The target is the CENP-V/GFA domain-containing protein from Acinetobacter.

Target sequence: MSLEISCSCQHNKLVLNGPVIMRFICHCLICQNVYKAPYADVVVAWKNDIVATKPQTLEFKKFRMPPAVNRGLCTQCQKPVYGYLKSYVKHDLAFIPAQNFKDPSVLPKPCLHEFYHRAVSPIEDGLPKYYGYMHSMFGLSKALIKSLHSL

Starting binder, a 63-residue minibinder: QKRKEQAIEVAIDFIFIMREYARYGNEDDDDYGDDDDEDEDDKRMFREFAEALLKALSKILRA

Predicted complex (target, then binder):
């Protein structure tokens, strides 16, 4: 089943033709700045499952030295459309703002918080919360691996 | 089988990501992420562990 995705201004329209792997909340400063929000609500999928349904008007940028997500921002509204992380093996992971999905009711619940040391406010939701870069990357990888086994 | 291969791929990718952070995370972008309080000895130990694990996982993927 294809899931419809668009940026806020509708200039970029895409579909996800594959599974949602998992969803998480990121509190890092880059996400706060890029999403213009206290945190980012992020869906993870395979980049190769994303297909534009009309010519794309977005620009990919890196906001830190490696390792860095390639973040695609709409050239019209400057909001994130999706990002990707270049794989060292074969398949790039994609990071899609949950708010870009037309039907959010099909999305899984967020399963963890990344970079929680940067949280603007506490969130008391019982989910795992990872502090610092190394613990955040370990936590995310563990959740991704667990989710892939469940699919 | 496909899901095991995907999981191993993700593990390898994130080990590489963490290794890159351990090499470069203290040198750029004062505004973003790299001001963590992690001990330099912990970072070095993690880099050595990550390199050994990546080597082992790469052998499994080629097999």
């Amino acid at each position: 089943m294809s899931l419809e995705i668009s940026c806020s201004c509708q200039h970029n329209k895409l579909v996800l033709n594959g599974p949602v792997i998992m969803r998480f909340i990121c509190h890092c400063l880059i996400c706060q700045n890029v999403y213009k929000a206290p945190y980012a609500d992020v869906v993870v999928a395979w980049k190769n499952d994303i297909v534009a349904t009309k010519p794309q008007t977005l620009e990919f940028k890196k906001f830190r030295m490696p390792p860095a997500v390639n973040r695609g921002l709409c050239t019209q509204c400057q909001k994130p459309v999706y990002g990707y992380l270049k794989s060292y093996v074969k398949h790039d992971l994609a990071f899609i703002p949950a708010q870009n999905f037309k039907d959010p009711s099909v999305l899984p619940k967020p399963c963890l918080h990344e970079f929680y040391h940067r949280a603007v406010s506490p969130i008391e939701d019982g989910l795992p919360k990872y502090y610092g870069y190394m613990h955040s990357m370990f936590g995310l990888s563990k959740a991704l691996i667990k989710s892939l086994h469940s699919l | 089988q496909k899901r095991k291969e995907q999981a191993i791929e993700v593990a390898i990718d994130f080990i590489f990501i963490m290794r890159e952070y351990a090499r470069y995370g203290n040198e750029d972008d004062d505004d973003y992420g790299d001001d963590d309080d992690e001990d330099e000895d912990d970072k070095r130990m993690f880099r050595e562990f990550a390199e050994a694990l990546l080597k082992a996982l790469s052998k499994i993927l080629r097999a």

Every structure and outcome below was computed by comparing predicted complexes, and none was measured.

## Candidate 1: Tyr24Ala

Binder Tyr24, in the first helix, only grazed target Pro66. The Tyr24Ala variant was predicted to be about as good a binder as the baseline, the best design so far, which remained the starting sequence. Alanine made no lasting contact, so the aromatic ring had probably contributed little.

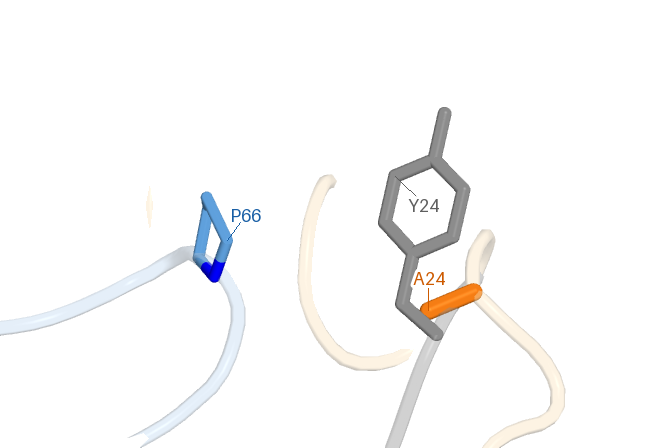
Tyr24Ala beside target Pro66, with the old side chain in gray, the new one in orange and target residues in blue. In every panel, a dashed line is a polar contact in that particular model; a bond that most other predictions lack is treated as absent in the text.

## Candidate 2: Phe14Tyr and Phe46Met

Binder Phe14, in the first helix, lay against target Met137, Leu140, Ser141 and Leu144, while Phe46, in the second, touched target Met134. The mutations yielded a binder predicted to grip less firmly than the baseline, and were dropped.

Met46 still reached Met134, but Tyr14 lost Met137 and Leu140. A hydroxyl is costly to bury among nonpolar side chains, which may explain the result, although neither mutation was tested alone.

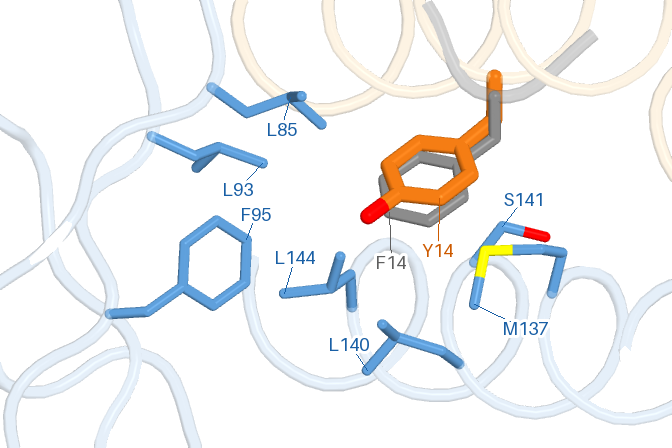
Phe14Tyr among target Leu85, Leu93, Phe95, Met137, Leu140, Ser141 and Leu144.

## Candidate 3: Asp29Asn

Asp29, in the binder's long loop, rested against target Arg64. With Asp29Asn, the modelled grip was about the same, and the baseline stood. Asparagine touched target Met65 instead, suggesting that a negative charge near the arginine mattered little.

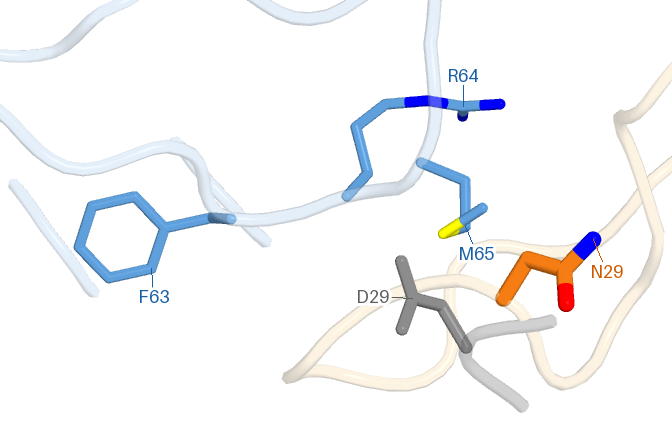
Asp29Asn near target Phe63, Arg64 and Met65.

## Candidate 4: Ala11Gly, Glu20Ser and Asp31Glu

In the binder's first helix, Ala11 brushed target Ile145, and Glu20 contacted target Pro66 and Pro67 while hydrogen-bonding to Tyr88. Binder Asp31, in the loop, had no stable partner. This variant was predicted to bind about as well as the baseline and was not adopted.

Gly11 and Glu31 remained peripheral, and Ser20 only skimmed Pro67. The lost hydrogen bond was apparently dispensable, unless a new contact between binder Tyr32 and target Asn33 compensated.

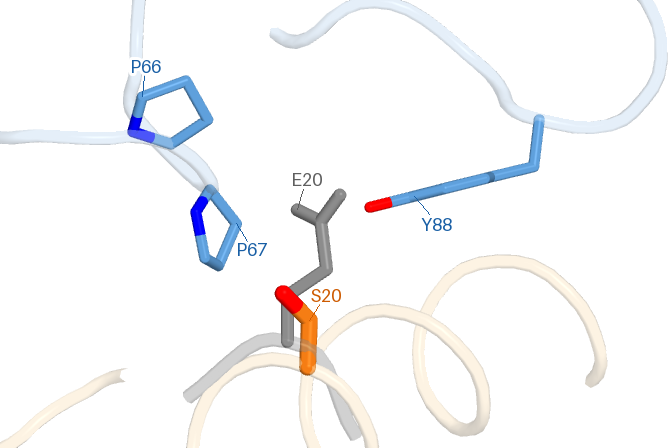
Glu20Ser beside target Pro66, Pro67 and Tyr88.

## Candidate 5: Ile17Leu

Ile17, in the binder's first helix, nestled among target Pro67, Leu85, Tyr133 and Met137. Ile17Leu yielded a binder expected to hold about as firmly as the baseline, so isoleucine stayed. Leucine kept the same partners, suggesting that this hydrophobic patch accepted either branching pattern at equal volume.

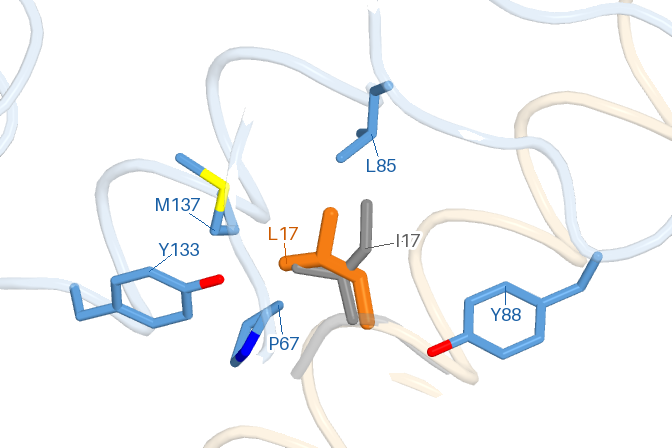
Ile17Leu among target Pro67, Leu85, Tyr88, Tyr133 and Met137.

## Candidate 6: Glu9Gln and Phe49Asn

Glu9, in the binder's first helix, lay along the target loop of Val89, Lys90 and His91. It hydrogen-bonded to Ser87 and His91 there, and to the backbone of Lys90 and His91. Binder Phe49, in the second helix, had no consistent contact. With both mutations, the predicted grip improved, and this became the baseline.

Gln9 kept the bonds to Ser87 and the His91 backbone but lost the others. Asn49 now met target Met134 and Phe138, and binder Val10 gained target Ser141. The smaller residue at 49 may have let the helices settle closer, but the credit could not be divided.

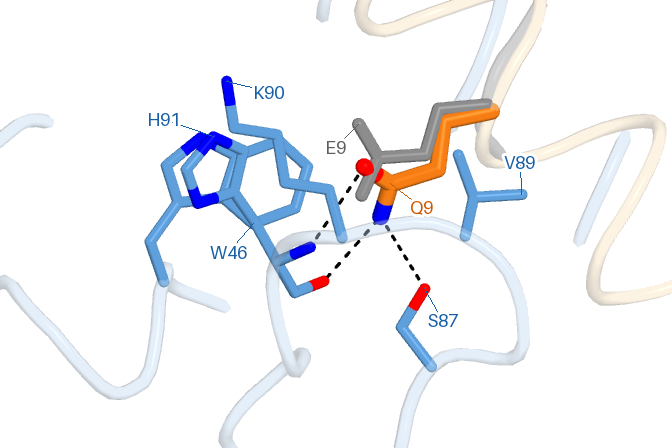
Glu9Gln with target Trp46, Ser87, Val89, Lys90 and His91.

## Candidate 7: Gln6Met, Ile17Val and Ile60Asn

In the binder's first helix, Gln6 touched target Trp46 and Leu148, and Ile17 touched target Pro67, Leu85 and Met137. Binder Ile60, late in the second helix, contacted target Ile145, Lys146 and His149. The variant was computed to be a worse binder than the baseline and was discarded.

Met6 lost Leu148, Val17 exchanged Leu85 for Tyr133, and Asn60 lost Lys146. Valine may have been too short for the patch that isoleucine and leucine filled, though any of the mutations could have contributed.

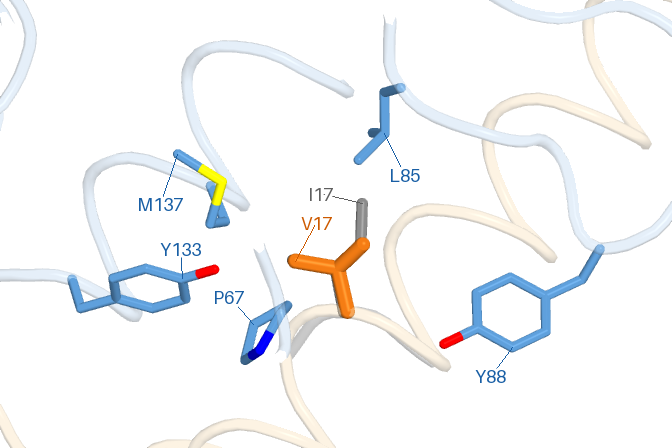
Ile17Val among target Pro67, Leu85, Tyr88, Tyr133 and Met137.

## Candidate 8: Arg3Val, Ala22Asn and Asn26Met

At opposite ends of the binder's first helix, Arg3 lay on target Leu148 and Leu151, and Ala22 grazed target Met134. Binder Asn26, in the loop, touched target Tyr133. These mutations gave a weaker predicted hold than the baseline and were not kept.

Val3 reached only target His149, Asn22 leaned on Met134, and Met26 had no lasting partner. Arginine's long aliphatic stem may have covered the leucines in a way valine could not, but that effect was not isolated.

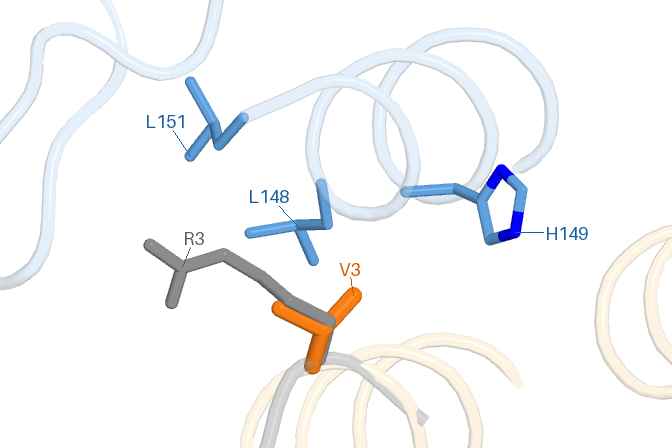
Arg3Val near target Leu148, His149 and Leu151.

## Candidate 9: Gln6Leu and Leu53Asn

Binder Gln6 contacted target Trp46 and Leu148, while Leu53, in the binder's second helix, sat on target Phe138 and Ser141. With these mutations, the binder was predicted to grip far worse, and the baseline was retained.

Leu6 traded Leu148 for target His91, and Asn53 lost steady contact altogether. Binder Ala7, Val10 and Met45 also lost partners. Replacing a hydrophobic support with a polar amide plausibly loosened both helices, although Gln6Leu may have shared the blame.

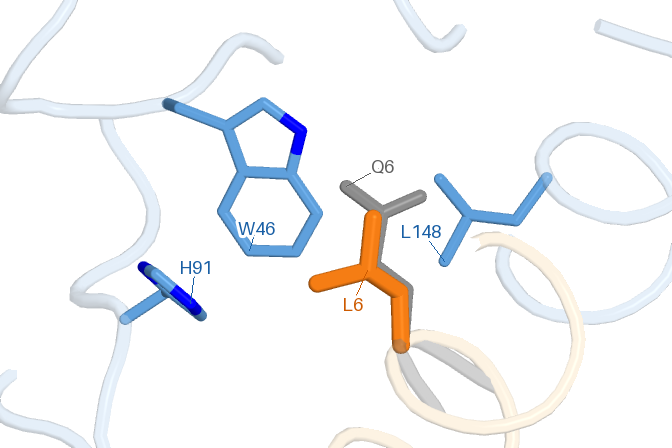
Gln6Leu with target Trp46, His91 and Leu148.

## Candidate 10: Phe14Met

Binder Phe14 lay against Met137, Leu140, Ser141 and Leu144 on the target's helical face. The Phe14Met variant was predicted to be a far worse binder than the baseline and was rejected.

Methionine retained only Ser141, and a new salt bridge from binder Asp29 to target Arg118 did not make up the loss. Together with the tyrosine variant, this suggested that the pocket needed a broad, rigid, wholly nonpolar ring.

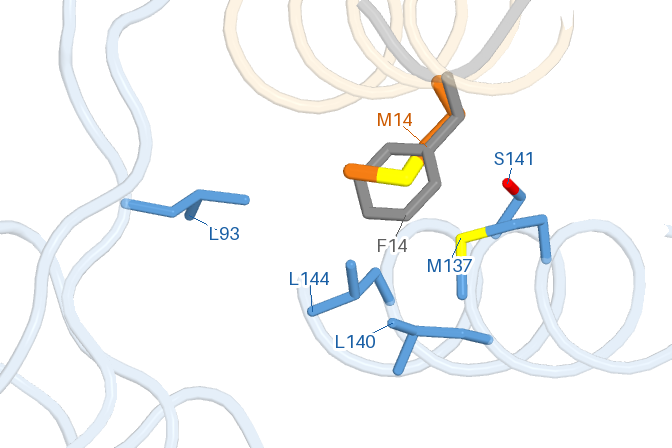
Phe14Met among target Leu93, Met137, Leu140, Ser141 and Leu144.

## Candidate 11: Ala7Met

Ala7, early in the binder's first helix, touched only target Ile145. Ala7Met yielded a binder predicted to hold more firmly than the baseline, which it replaced.

Methionine kept Ile145 and extended to target Leu148 and His149. Its flexible, nonpolar chain probably covered surface that a methyl group had left exposed. As a lone mutation, it could take the credit.

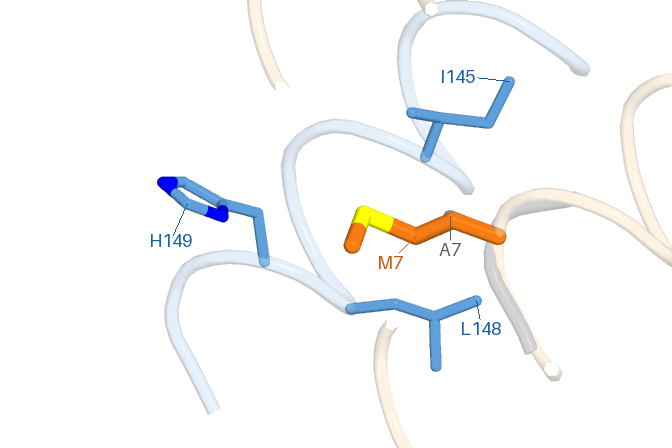
Ala7Met against target Ile145, Leu148 and His149.

## Candidate 12: Gln9Asp and Asp13Thr

Binder Gln9 and Asp13, a helical turn apart, both hydrogen-bonded to target Ser87, and to the backbone of target His91 and Tyr88 respectively. With both mutations, the computed grip was better, giving a new baseline.

Those bonds survived, and Asp9 added one to the target Lys90 backbone. Binder Phe14 also gained target Leu85 and Leu93. A shorter side chain at 9 may have drawn the target loop closer, while threonine avoided a second nearby negative charge, but their effects were not separated.

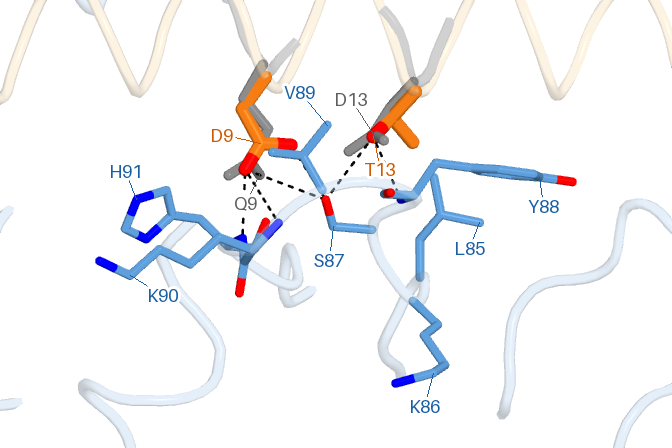
Gln9Asp and Asp13Thr along target residues Leu85 to His91.

## Candidate 13: Asp35Glu

Asp35, in the binder's loop, had no regular contact with the target. The Asp35Glu variant matched the baseline in predicted binding and was not carried forward. Glutamate found no partner either, as might be expected of a conservative change away from the interface.

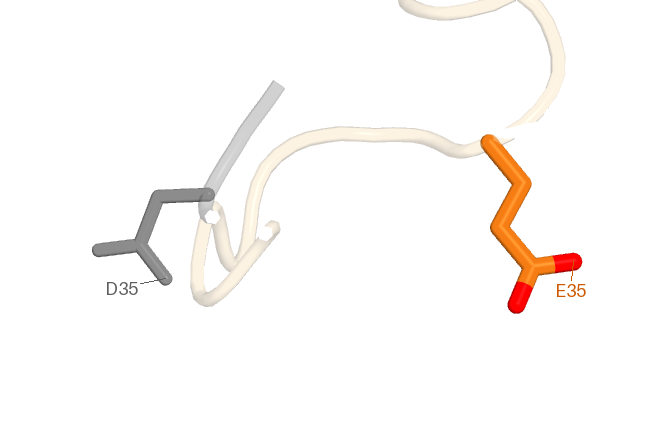
Asp35Glu, with the old binder laid onto the new pose and no target residue close enough to draw.

## Candidate 14: Met45Leu

Met45, in the binder's second helix, touched target Met134 and His135. Met45Leu yielded a binder with about the same modelled hold, so the baseline was unchanged. Leucine kept Met134 while binder Asn49 picked up His135, which may have evened out the exchange.

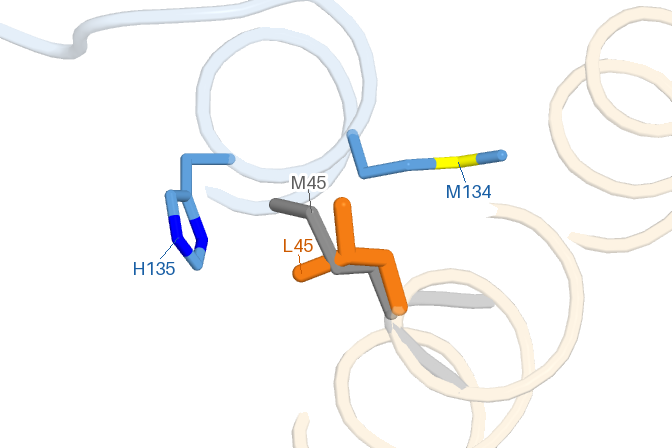
Met45Leu beside target Met134 and His135.

## Candidate 15: Met7His and Asp36Ala

Binder Met7 covered target Ile145, Leu148 and His149, whereas Asp36, in the binder's loop, had no steady partner. With these mutations, the predicted grip was far worse, and both were dropped.

Ala36 remained out of contact. His7 kept methionine's partners and even added hydrogen bonds to the backbone of Ile145 and His149, so the contacts alone did not explain the result. Burying a polar ring may have cost more than those bonds returned, though an effect of Asp36Ala was not excluded.

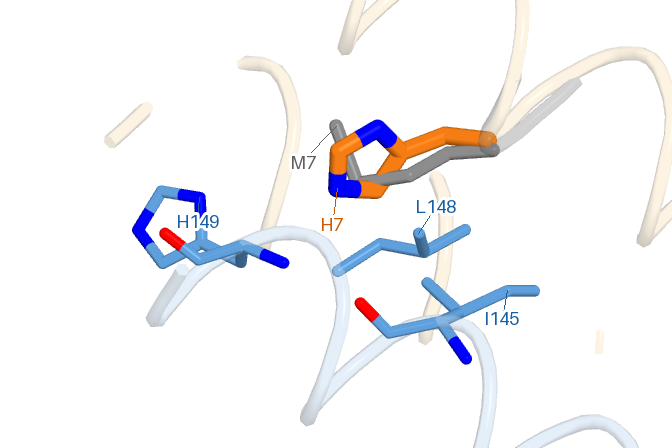
Met7His against target Ile145, Leu148 and His149.

## Candidate 16: Ala56Tyr, Ile60Lys and Ala63Gln

In the binder's second helix, Ala56 touched target Lys142, and Ile60 touched target Lys146 and His149. The binder's terminal Ala63 had no lasting contact. The variant was predicted to be a better binder than the baseline and took its place.

Tyr56 spread across target Lys142, Ile145 and Lys146. Lys60 lay on Ile145 and His149, with a backbone hydrogen bond to the latter, and Gln63 also reached His149. Together, the longer side chains probably covered the target helix more fully.

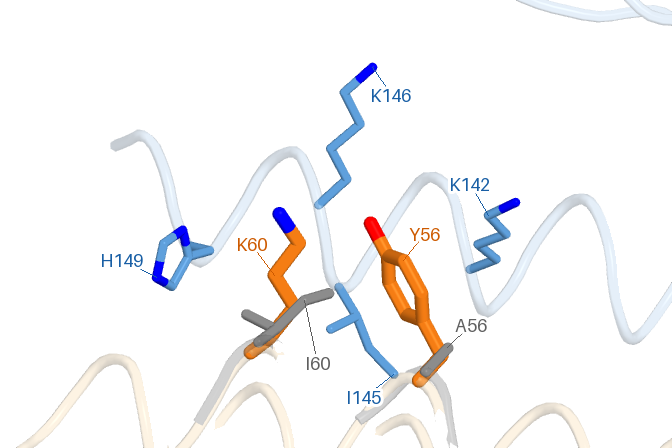
Ile60Lys and Ala56Tyr along target Lys142, Ile145, Lys146 and His149.

## Candidate 17: Val10Ile

Val10, in the binder's first helix, fitted against target Ser141, Leu144 and Ile145. Val10Ile yielded a binder predicted to grip far less firmly than the baseline, so valine stayed.

Isoleucine additionally reached target Trp46, Leu93 and Leu148, but the binder shifted, and its Gln6, Asp29 and Met45 lost contacts. The extra carbon probably overfilled a snug site: touching more of the target did not mean fitting it better.

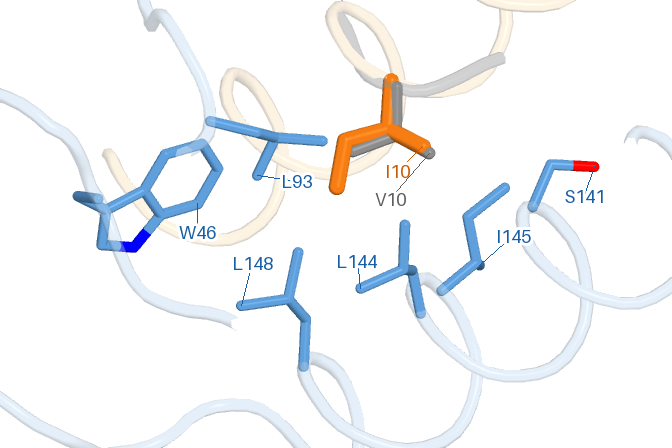
Val10Ile among target Trp46, Leu93, Ser141, Leu144, Ile145 and Leu148.

## Candidate 18: Asp9Leu, Ala22Gly and Tyr56Asn

Binder Asp9 hydrogen-bonded to target Ser87 and the backbone of Lys90 and His91. Binder Ala22 brushed target Met134, and binder Tyr56 covered target Lys142, Ile145 and Lys146. With these mutations, the binder was expected to grip far worse, and the baseline held.

No reliable arrangement of the complex emerged, so new contacts could not be assigned. Leucine's side chain cannot hydrogen-bond, glycine destabilizes helices, and asparagine covers less surface than tyrosine; any of these might have mattered.

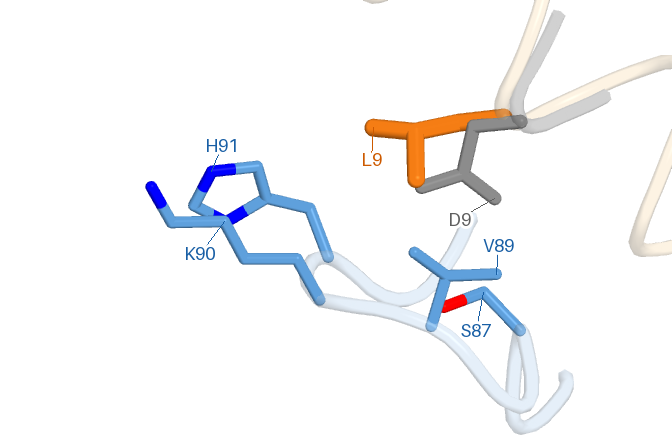
Asp9Leu with target Ser87, Val89, Lys90 and His91.

## The final design and the target's preferences

Candidate 16 was the best overall, with a confidently modelled interface and far better predicted binding than the start. It carried Ala7Met, Glu9Asp, Asp13Thr, Phe49Asn, Ala56Tyr, Ile60Lys and Ala63Gln.

Final sequence: QKRKEQMIDVAITFIFIMREYARYGNEDDDDYGDDDDEDEDDKRMFRENAEALLKYLSKKLRQ

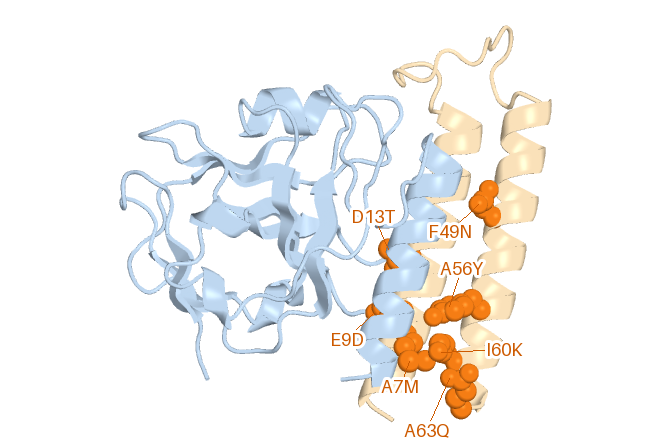
The final complex, with the target in pale blue, the binder in pale orange and side chains that differ from the start as orange spheres.

The predictions favored a closely fitted hydrophobic stripe on the binder's first helix: flexible methionine at 7, compact valine at 10, phenylalanine at 14, and isoleucine or leucine at 17. Single mutations gave the clearest evidence for these positions. Beside the stripe, the predictions favored short hydrogen-bonding residues, Asp9 and Thr13, facing the target loop from Ser87 to His91.

Combined mutations more tentatively supported keeping binder Arg3 and Gln6, with Asn49 and Leu53 against target Phe138, and Tyr56, Lys60 and Gln63 along the target helix from Lys142 to His149. The changes tried at binder positions 24, 29, 35 and 45 made little difference.

The predictions argued most clearly against enlarging binder position 10 or removing the ring at 14. With less certainty, they also disfavored polar groups at 7, 14 or 53, a smaller residue at 17, and the loss of hydrogen bonding at 9.